The starting design is a 64-residue minibinder set against a peptidyl-prolyl cis-trans isomerase from Campylobacterales.

Target: MLVTKNCIVTIDYHINDTEGNLLHEEKESLSYLHGDYGQLFNGVEEALEGKKVGDTFKVALSSDQTFGEYDPELLVTENISELPADLHVGMEIDGYMEDDDEDVIIYTVKEIKGKKAIMDGNHPLAGMDLVFEGTVLDIHEADAKTIQEVLENDTYEV

Starting design: RFKWREREKGRVFILAQKWFEARLVDDEIKVYRRKKNSPRYKRYVFPLDSDNPLVERFRQLLER

Predicted complex (target, then binder):
Amino acid sequence: MLVTKNCIVTIDYHINDTEGNLLHEEKESLSYLHGDYGQLFNGVEEALEGKKVGDTFKVALSSDQTFGEYDPELLVTENISELPADLHVGMEIDGYMEDDDEDVIIYTVKEIKGKKAIMDGNHPLAGMDLVFEGTVLDIHEADAKTIQEVLENDTYEV
Amino acid sequence: RFKWREREKGRVFILAQKWFEARLVDDEIKVYRRKKNSPRYKRYVFPLDSDNPLVERFRQLLER
Repeated sequence: MLVTKNCIVTIDYHINDTEGNLLHEEKESLSYLHGDYGQLFNGVEEALEGKKVGDTFKVALSSDQTFGEYDPELLVTENISELPADLHVGMEIDGYMEDDDEDVIIYTVKEIKGKKAIMDGNHPLAGMDLVFEGTVLDIHEADAKTIQEVLENDTYEV
Repeated sequence: RFKWREREKGRVFILAQKWFEARLVDDEIKVYRRKKNSPRYKRYVFPLDSDNPLVERFRQLLER
């Protein structure tokens, strides 16, 4: 069976930078619905098309094909008095508008200086060109119920 | 106005490559789904016993 539209594909993978340094190794296998449903980056799906179980894949993707460019406006400084208690470096904090608390930017505390904290709302890999590499572990056809559930989940983004 | 809240630490069982991340925190599954071409995430909170198909998928992964 080959990776094609409406297959559930299971992979392992890791992410390197363009110099071969490991940036991320996924600890669990990842399963997704293949066919441009938005569950995996299009460039990775393209690299997986026509592969079979046991095949490896390797693809280089630019930042605009993955997590986007780094945005310096997402690096903010805030008074500790405005932030949650027990603040520490590496803490993750939701930033949201009071009238829309389901739509957030996830900030990571990068530095605490005196009464201020520097926080970064960028994805950790934003601005980076990345190399995805892994192996196809399993392929099976999705049933109509599964496809419908994936389609319904995409409507929550509006 | 713009507000801050601690994002609860939980066990991350699915690291979404493009779109979402799920966390188990106490009896709730918190799903953050990244909006296309945006730094913003839509946050969903489901009780662990929810009948929502999304929750069933994550519950199965968490039990492994």

All structures and outcomes here come from computer prediction, not from experiment.

The binder's first strand pairs, backbone to backbone, with the target between Glu92 and Glu98, and binder Trp4 lies against target Leu83, Ile93, Tyr107 and Met119. The fifth strand pairs with target Glu102 and Val104. Along both, basic side chains meet target acids. Each candidate is compared with the parent, the best design so far, and all substitutions are in the binder.

## Candidate 1

Phe2→Leu with Lys18→Tyr scores level with the parent. Leu2 keeps target Met97 but loses Gly95 and Tyr96, while Tyr18 adds target Phe67 to the contact with Phe41. Loss and gain may cancel, and the starting design remains the parent.

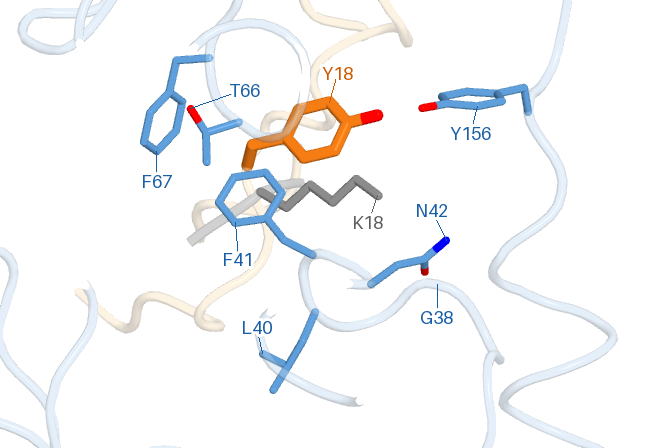
Lys18→Tyr near target Phe41 and Phe67, with the old side chain gray, the new one orange and target residues blue. Dashes in these pictures mark polar contacts in a single prediction; some don't hold up in repeat predictions, and the text doesn't count them.

## Candidate 2

Glu6→Lys with Arg7→His is predicted to improve binding. Lys6 still touches target Pro84 and Met91, and its charge may better suit this acidic surface. His7, just past the first strand, gives up a salt bridge to target Glu92 but gains contact with Ile93 and a hydrogen bond to Asp94. Both are carried forward.

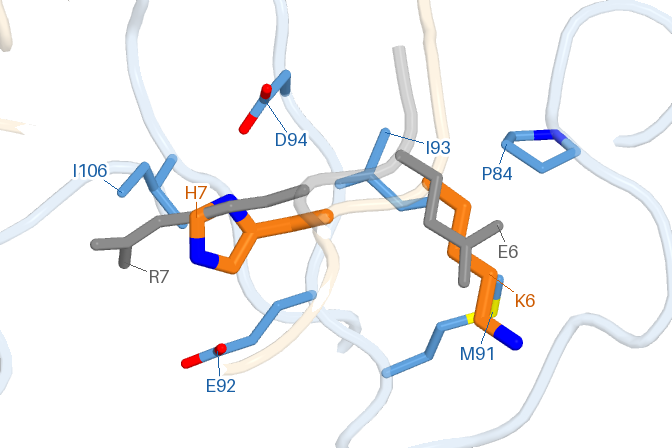
Arg7→His and Glu6→Lys beside target Pro84, Met91, Glu92 and Asp94.

## Candidate 3

Two loop substitutions, Ala16→Gly and Pro39→Lys, score below the parent. Gly16 loses alanine's packing against target Gln39 and Tyr156. Lys39 adds hydrogen bonds to target Asn122 and the Glu69 backbone, but both substitutions make their loops more flexible, which may outweigh that gain.

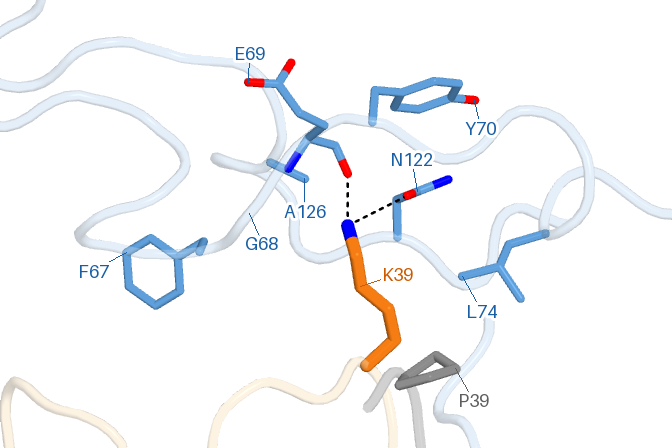
Pro39→Lys near target Glu69, Leu74 and Asn122.

## Candidate 4

Trp4→Lys, Lys9→Asn and Lys42→Asn are together predicted to destabilize the complex severely. Lys4 forms a salt bridge with target Glu78 but no longer covers Gly95, Tyr107 or Met119, probably leaving a hydrophobic patch underfilled. Asn9 loses the salt bridge to target Glu92, and Asn42 only grazes Glu102.

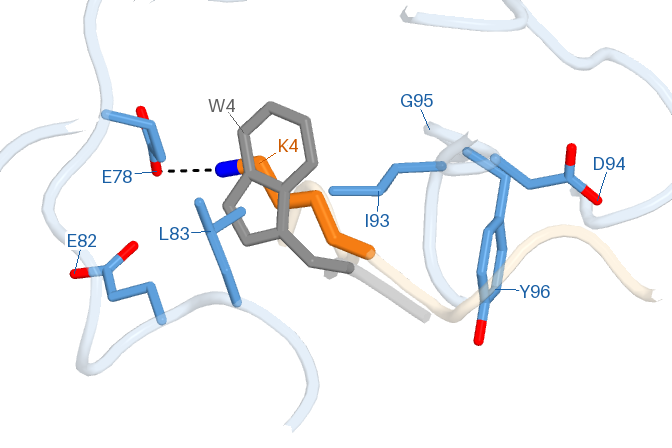
Trp4→Lys among target Glu78, Leu83 and Ile93.

## Candidate 5

Pro39→Lys with Phe46→Tyr is computed to be unfavorable. Lys39 makes the same hydrogen bonds as before, while Tyr46, on the fifth strand, loses phenylalanine's contact with target Val158. Once more, added polar contacts bring no net gain.

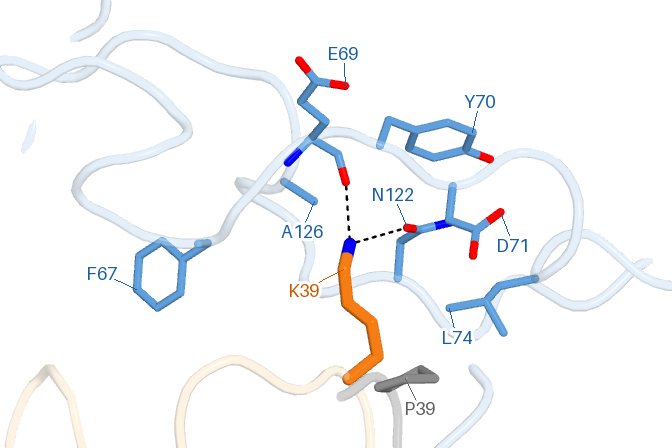
Pro39→Lys beside target Glu69, Leu74 and Asn122.

## Candidate 6

The combination of Lys3→Ile, Lys9→Asn and Arg43→Lys scores far below the parent. Positions 3 and 43 keep their contacts, but Asn9 again abandons target Glu92, and binder Arg5 loses its salt bridge to target Asp94. Removing two positive charges beside so many acids is a plausible cause.

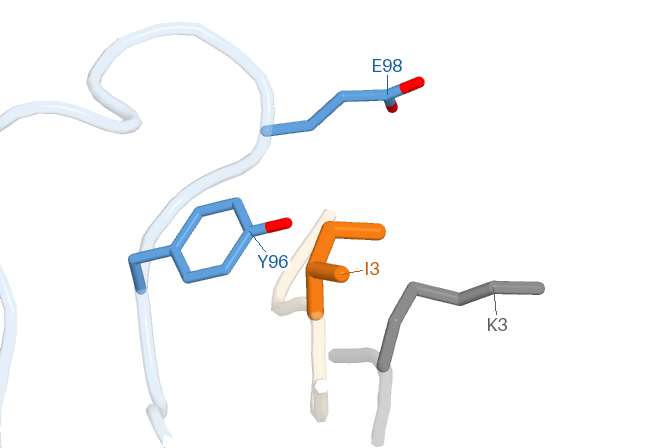
Lys3→Ile next to target Tyr96 and Glu98.

## Candidate 7

Lys6→Leu, His7→Asn and Arg34→Gln are predicted to impair binding greatly. Leu6 packs as lysine did, without the charge. Asn7 keeps the hydrogen bond to target Asp94 but no longer reaches Ile106. On the fourth strand, Gln34 lets go of target Phe67 and His123. These losses cannot be weighed separately.

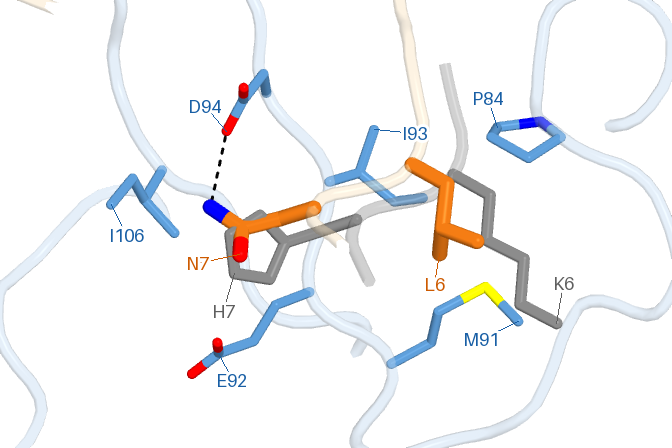
His7→Asn and Lys6→Leu near target Met91, Asp94 and Ile106.

## Candidate 8

With Lys3→Asn and Pro39→Glu, the candidate scores below the parent. Asn3 preserves strand pairing but loses target Glu98. Glu39 gains contacts with target Asn122 and His123, yet both substitutions make the binder less positive, which may suit this surface poorly.

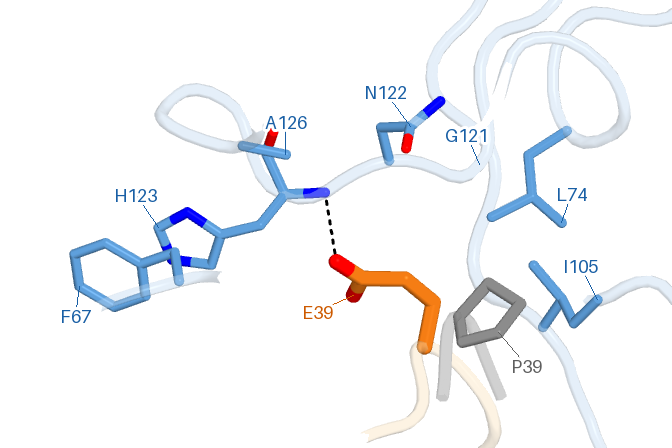
Pro39→Glu near target Leu74, Asn122 and His123.

## Candidate 9

Arg5→Tyr, Phe46→Leu and Phe58→Glu are computed to be unfavorable, and the binder shifts on the target. Tyr5 loses the salt bridge to target Asp94 and the hydrogen bond to Asp101, while Leu46 leaves target Val158. Helix position 58 has no lasting target contact either way, so any effect there is probably indirect.

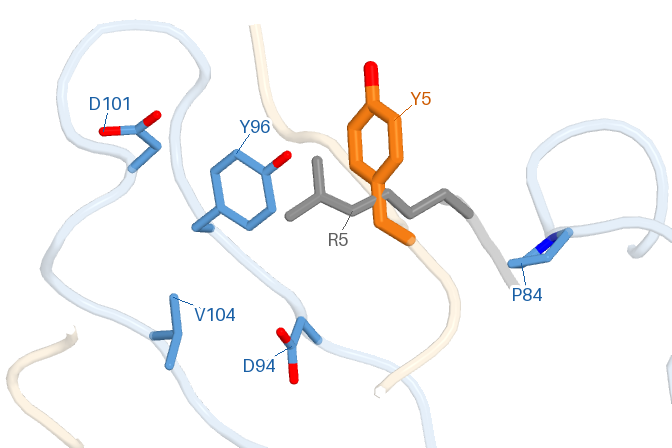
Arg5→Tyr beside target Asp94, Tyr96 and Asp101.

## Candidate 10

Arg40→Lys, Phe58→Val and Leu61→Val are predicted to destabilize the complex. Lys40 keeps its charge and its contact with target Ile105 but misses the salt bridge to Asp103. Val61 loses touch with target Glu28. The two valines, which favor helices poorly, may also weaken the binder's fold.

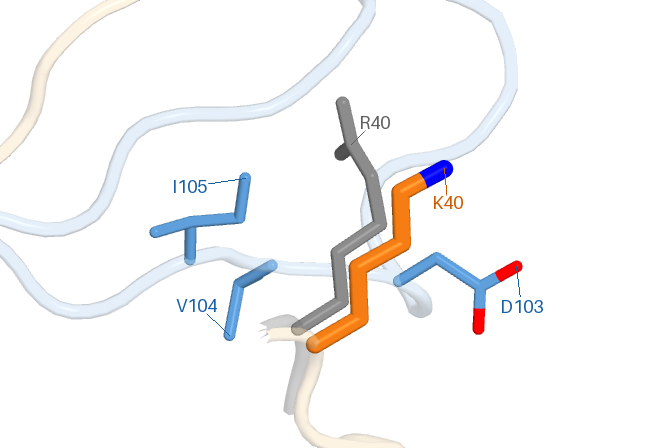
Arg40→Lys near target Asp103 and Ile105.

## Candidate 11

Phe2→Arg, Trp4→Phe and Lys18→Tyr together score above the parent. Arg2 exchanges packing for a salt bridge with target Glu78. Phe4 cannot hydrogen-bond to that glutamate but retains all of tryptophan's packing partners, so a smaller ring appears sufficient. Tyr18 now lies against target Tyr156 and hydrogen-bonds to Asp154. The credit cannot be divided, and all three pass into the new parent.

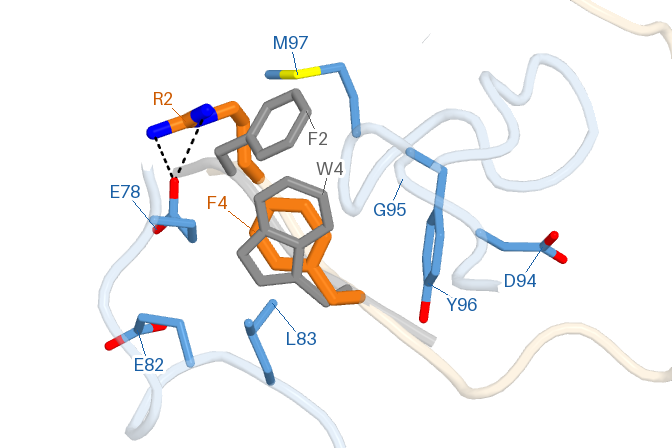
Trp4→Phe and Phe2→Arg near target Glu78, Leu83 and Met97.

## Candidate 12

Arg5→Ala, Lys6→His and Pro39→Leu leave predicted binding about unchanged, and the parent stays. Ala5 retains only its backbone bond to target Asp94. His6 still meets target Pro84 and Met91, and Leu39 still meets Leu74. Arginine's side chain thus appears dispensable here, although new contacts elsewhere, including a salt bridge from binder Arg57 to target Glu28, may compensate.

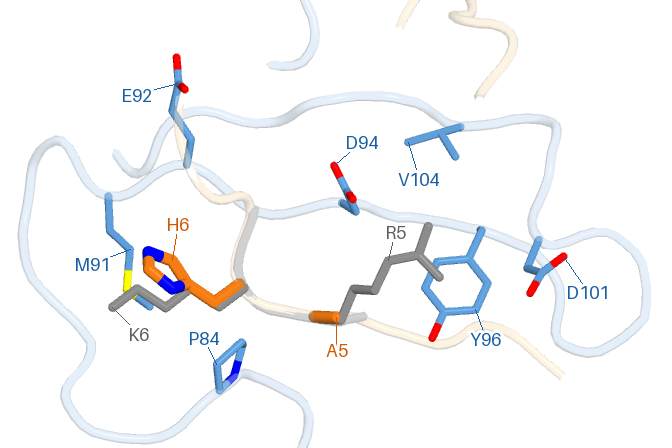
Arg5→Ala and Lys6→His beside target Pro84, Met91 and Asp94.

## Candidate 13

His7→Gln with Lys35→Arg is computed to be strongly unfavorable. Gln7 still hydrogen-bonds to target Asp94 but loses packing against it and Ile93, suggesting that histidine's flat ring matters. In the loop after the fourth strand, Arg35 fails to keep lysine's salt bridge to target Asp103.

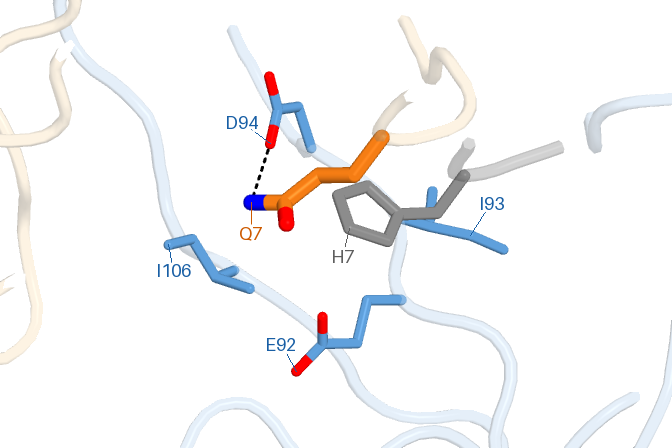
His7→Gln among target Glu92, Ile93, Asp94 and Ile106.

## Candidate 14

The loop substitutions Gln17→Leu and Arg40→Ser are predicted to impair binding. Leu17 still touches target Phe41, but its nonpolar side chain cannot hydrogen-bond to the Gly38 backbone. Ser40 reduces a salt bridge and broad packing to a hydrogen bond with target Asp103.

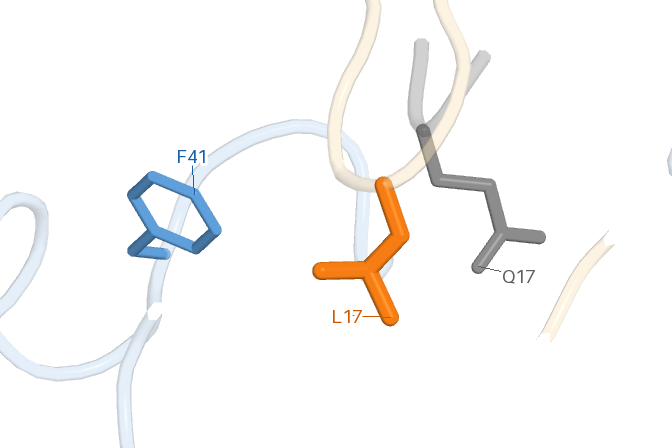
Gln17→Leu near target Phe41, with the old binder laid onto the new pose.

## Candidate 15

Lys3→Asp with His7→Gln scores far below the parent. Asp3 loses its packing against target Tyr96 and Glu98 and brings a negative charge to an acidic edge. Gln7 now packs only against target Glu92 and lacks the bond to Asp94. Both probably contribute.

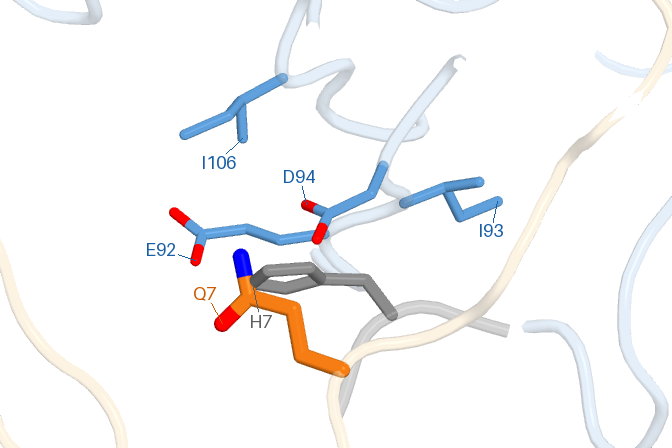
His7→Gln beside target Glu92, Asp94 and Ile106.

## Candidate 16

Lys9→Arg and Leu15→Asn are predicted to destabilize the complex, and the binder moves. Arg9 preserves the salt bridge to target Glu92. On the second strand, Asn15 leaves target Tyr156 for Asn153, and neighboring binder Ile14 loses its hold on target Tyr13 and Ile15. Lost hydrophobic packing seems the likelier cause.

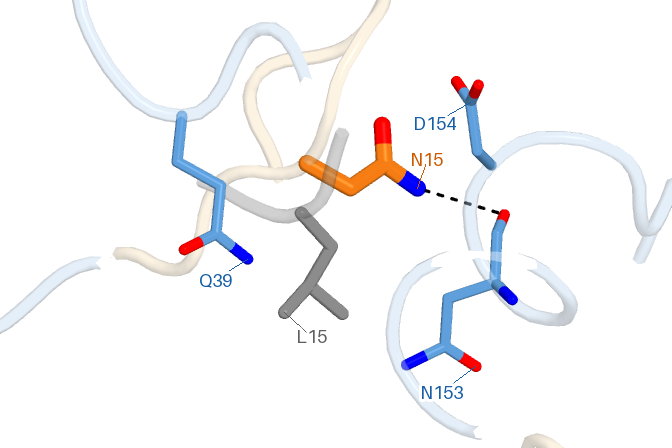
Leu15→Asn near target Asn153 and Asp154, with the old binder laid onto the new pose.

## Candidate 17

Ala16→Gly with Gln17→Arg is computed to be favorable. Gly16 gives up target Tyr156, while Arg17 extends along target Gly38, Gln39, Leu40 and Phe41 and makes a backbone hydrogen bond with Gln39. Glycine may let the loop settle closer, though it brought no net gain when paired with Lys39. Both substitutions are retained.

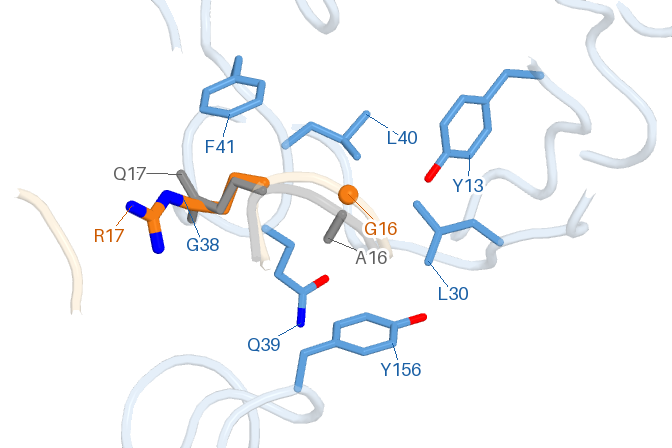
Gln17→Arg and Ala16→Gly beside target Gly38, Gln39, Leu40 and Phe41.

## Candidate 18

Leu15→Ile, Arg34→Asn and Arg40→Ser are computed to be roughly neutral, so the parent is kept. Ile15 maintains hydrophobic contact with target Tyr156. Asn34 only brushes target Phe67 and His123, and Ser40 keeps just a hydrogen bond to Asp103. The contacts do not explain why these losses are tolerated, but the result cautions against blaming either position for earlier declines.

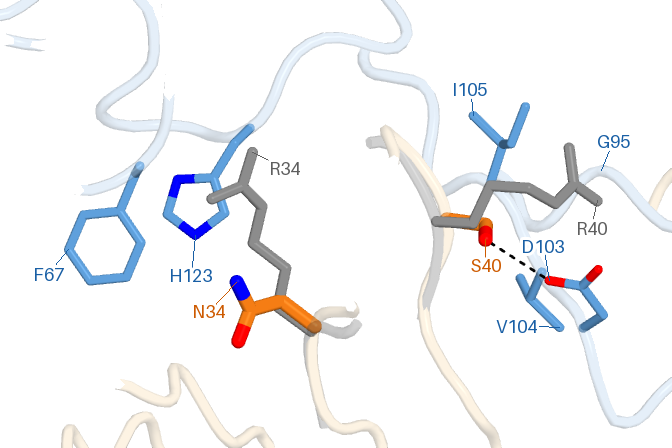
Arg40→Ser and Arg34→Asn near target Phe67, Asp103 and His123.

## Candidate 19

Arg1→His with Pro39→Lys scores below the parent. His1 keeps the backbone bond to target Glu98 but loses the salt bridge to Glu82. Lys39 again reaches the target's Glu69 backbone, while binder Arg17 loses its bond to target Gln39. Since leucine was tolerated at position 39, charge there may matter more than the loss of proline.

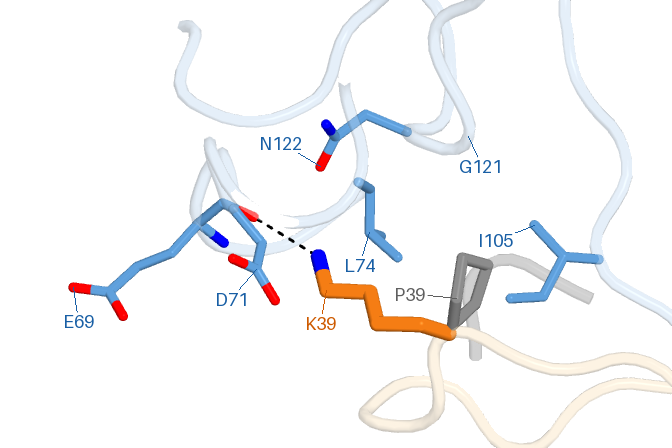
Pro39→Lys near target Glu69 and Leu74.

## What the target wants

The best design is candidate 17, which scores far above the start and has a confidently predicted interface. It carries Phe2→Arg, Trp4→Phe, Glu6→Lys, Arg7→His, Ala16→Gly, Gln17→Arg and Lys18→Tyr.

Final design: RRKFRKHEKGRVFILGRYWFEARLVDDEIKVYRRKKNSPRYKRYVFPLDSDNPLVERFRQLLER

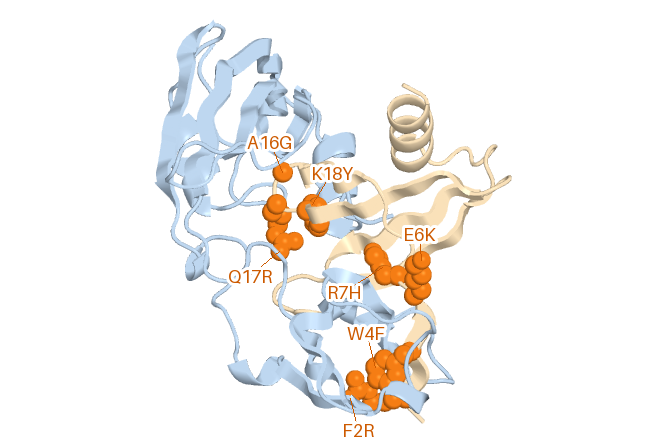
The final complex, with the target pale blue, the binder pale orange and side chains that differ from the start as orange spheres.

The predictions favor a binder whose first and fifth strands pair with the target's backbone and whose side chains complement its acids. Because substitutions always came in groups, each preference is an inference. On the binder, position 4 favors an aromatic ring against target Leu83, Ile93, Tyr107 and Met119, and position 7 favors histidine against target Ile93, Asp94 and Ile106. Basic residues suit binder positions 1, 2, 3, 9 and 35, facing target Glu82, Glu78, Glu98, Glu92 and Asp103 respectively.

A second patch favors a hydrophobic residue at binder position 15 and tyrosine at 18 against target Tyr156, the binder's Gly16–Arg17 pair near target Gln39 and Phe41, and binder Phe46 against target Val158. The binder's arginines at 5, 34 and 40 make many contacts but appear replaceable in some settings.

The predictions argue against lysine at binder position 4, amide side chains at 7, 9 or 15, removing the positive charge at 3, and a charged residue at 39, even when it adds hydrogen bonds.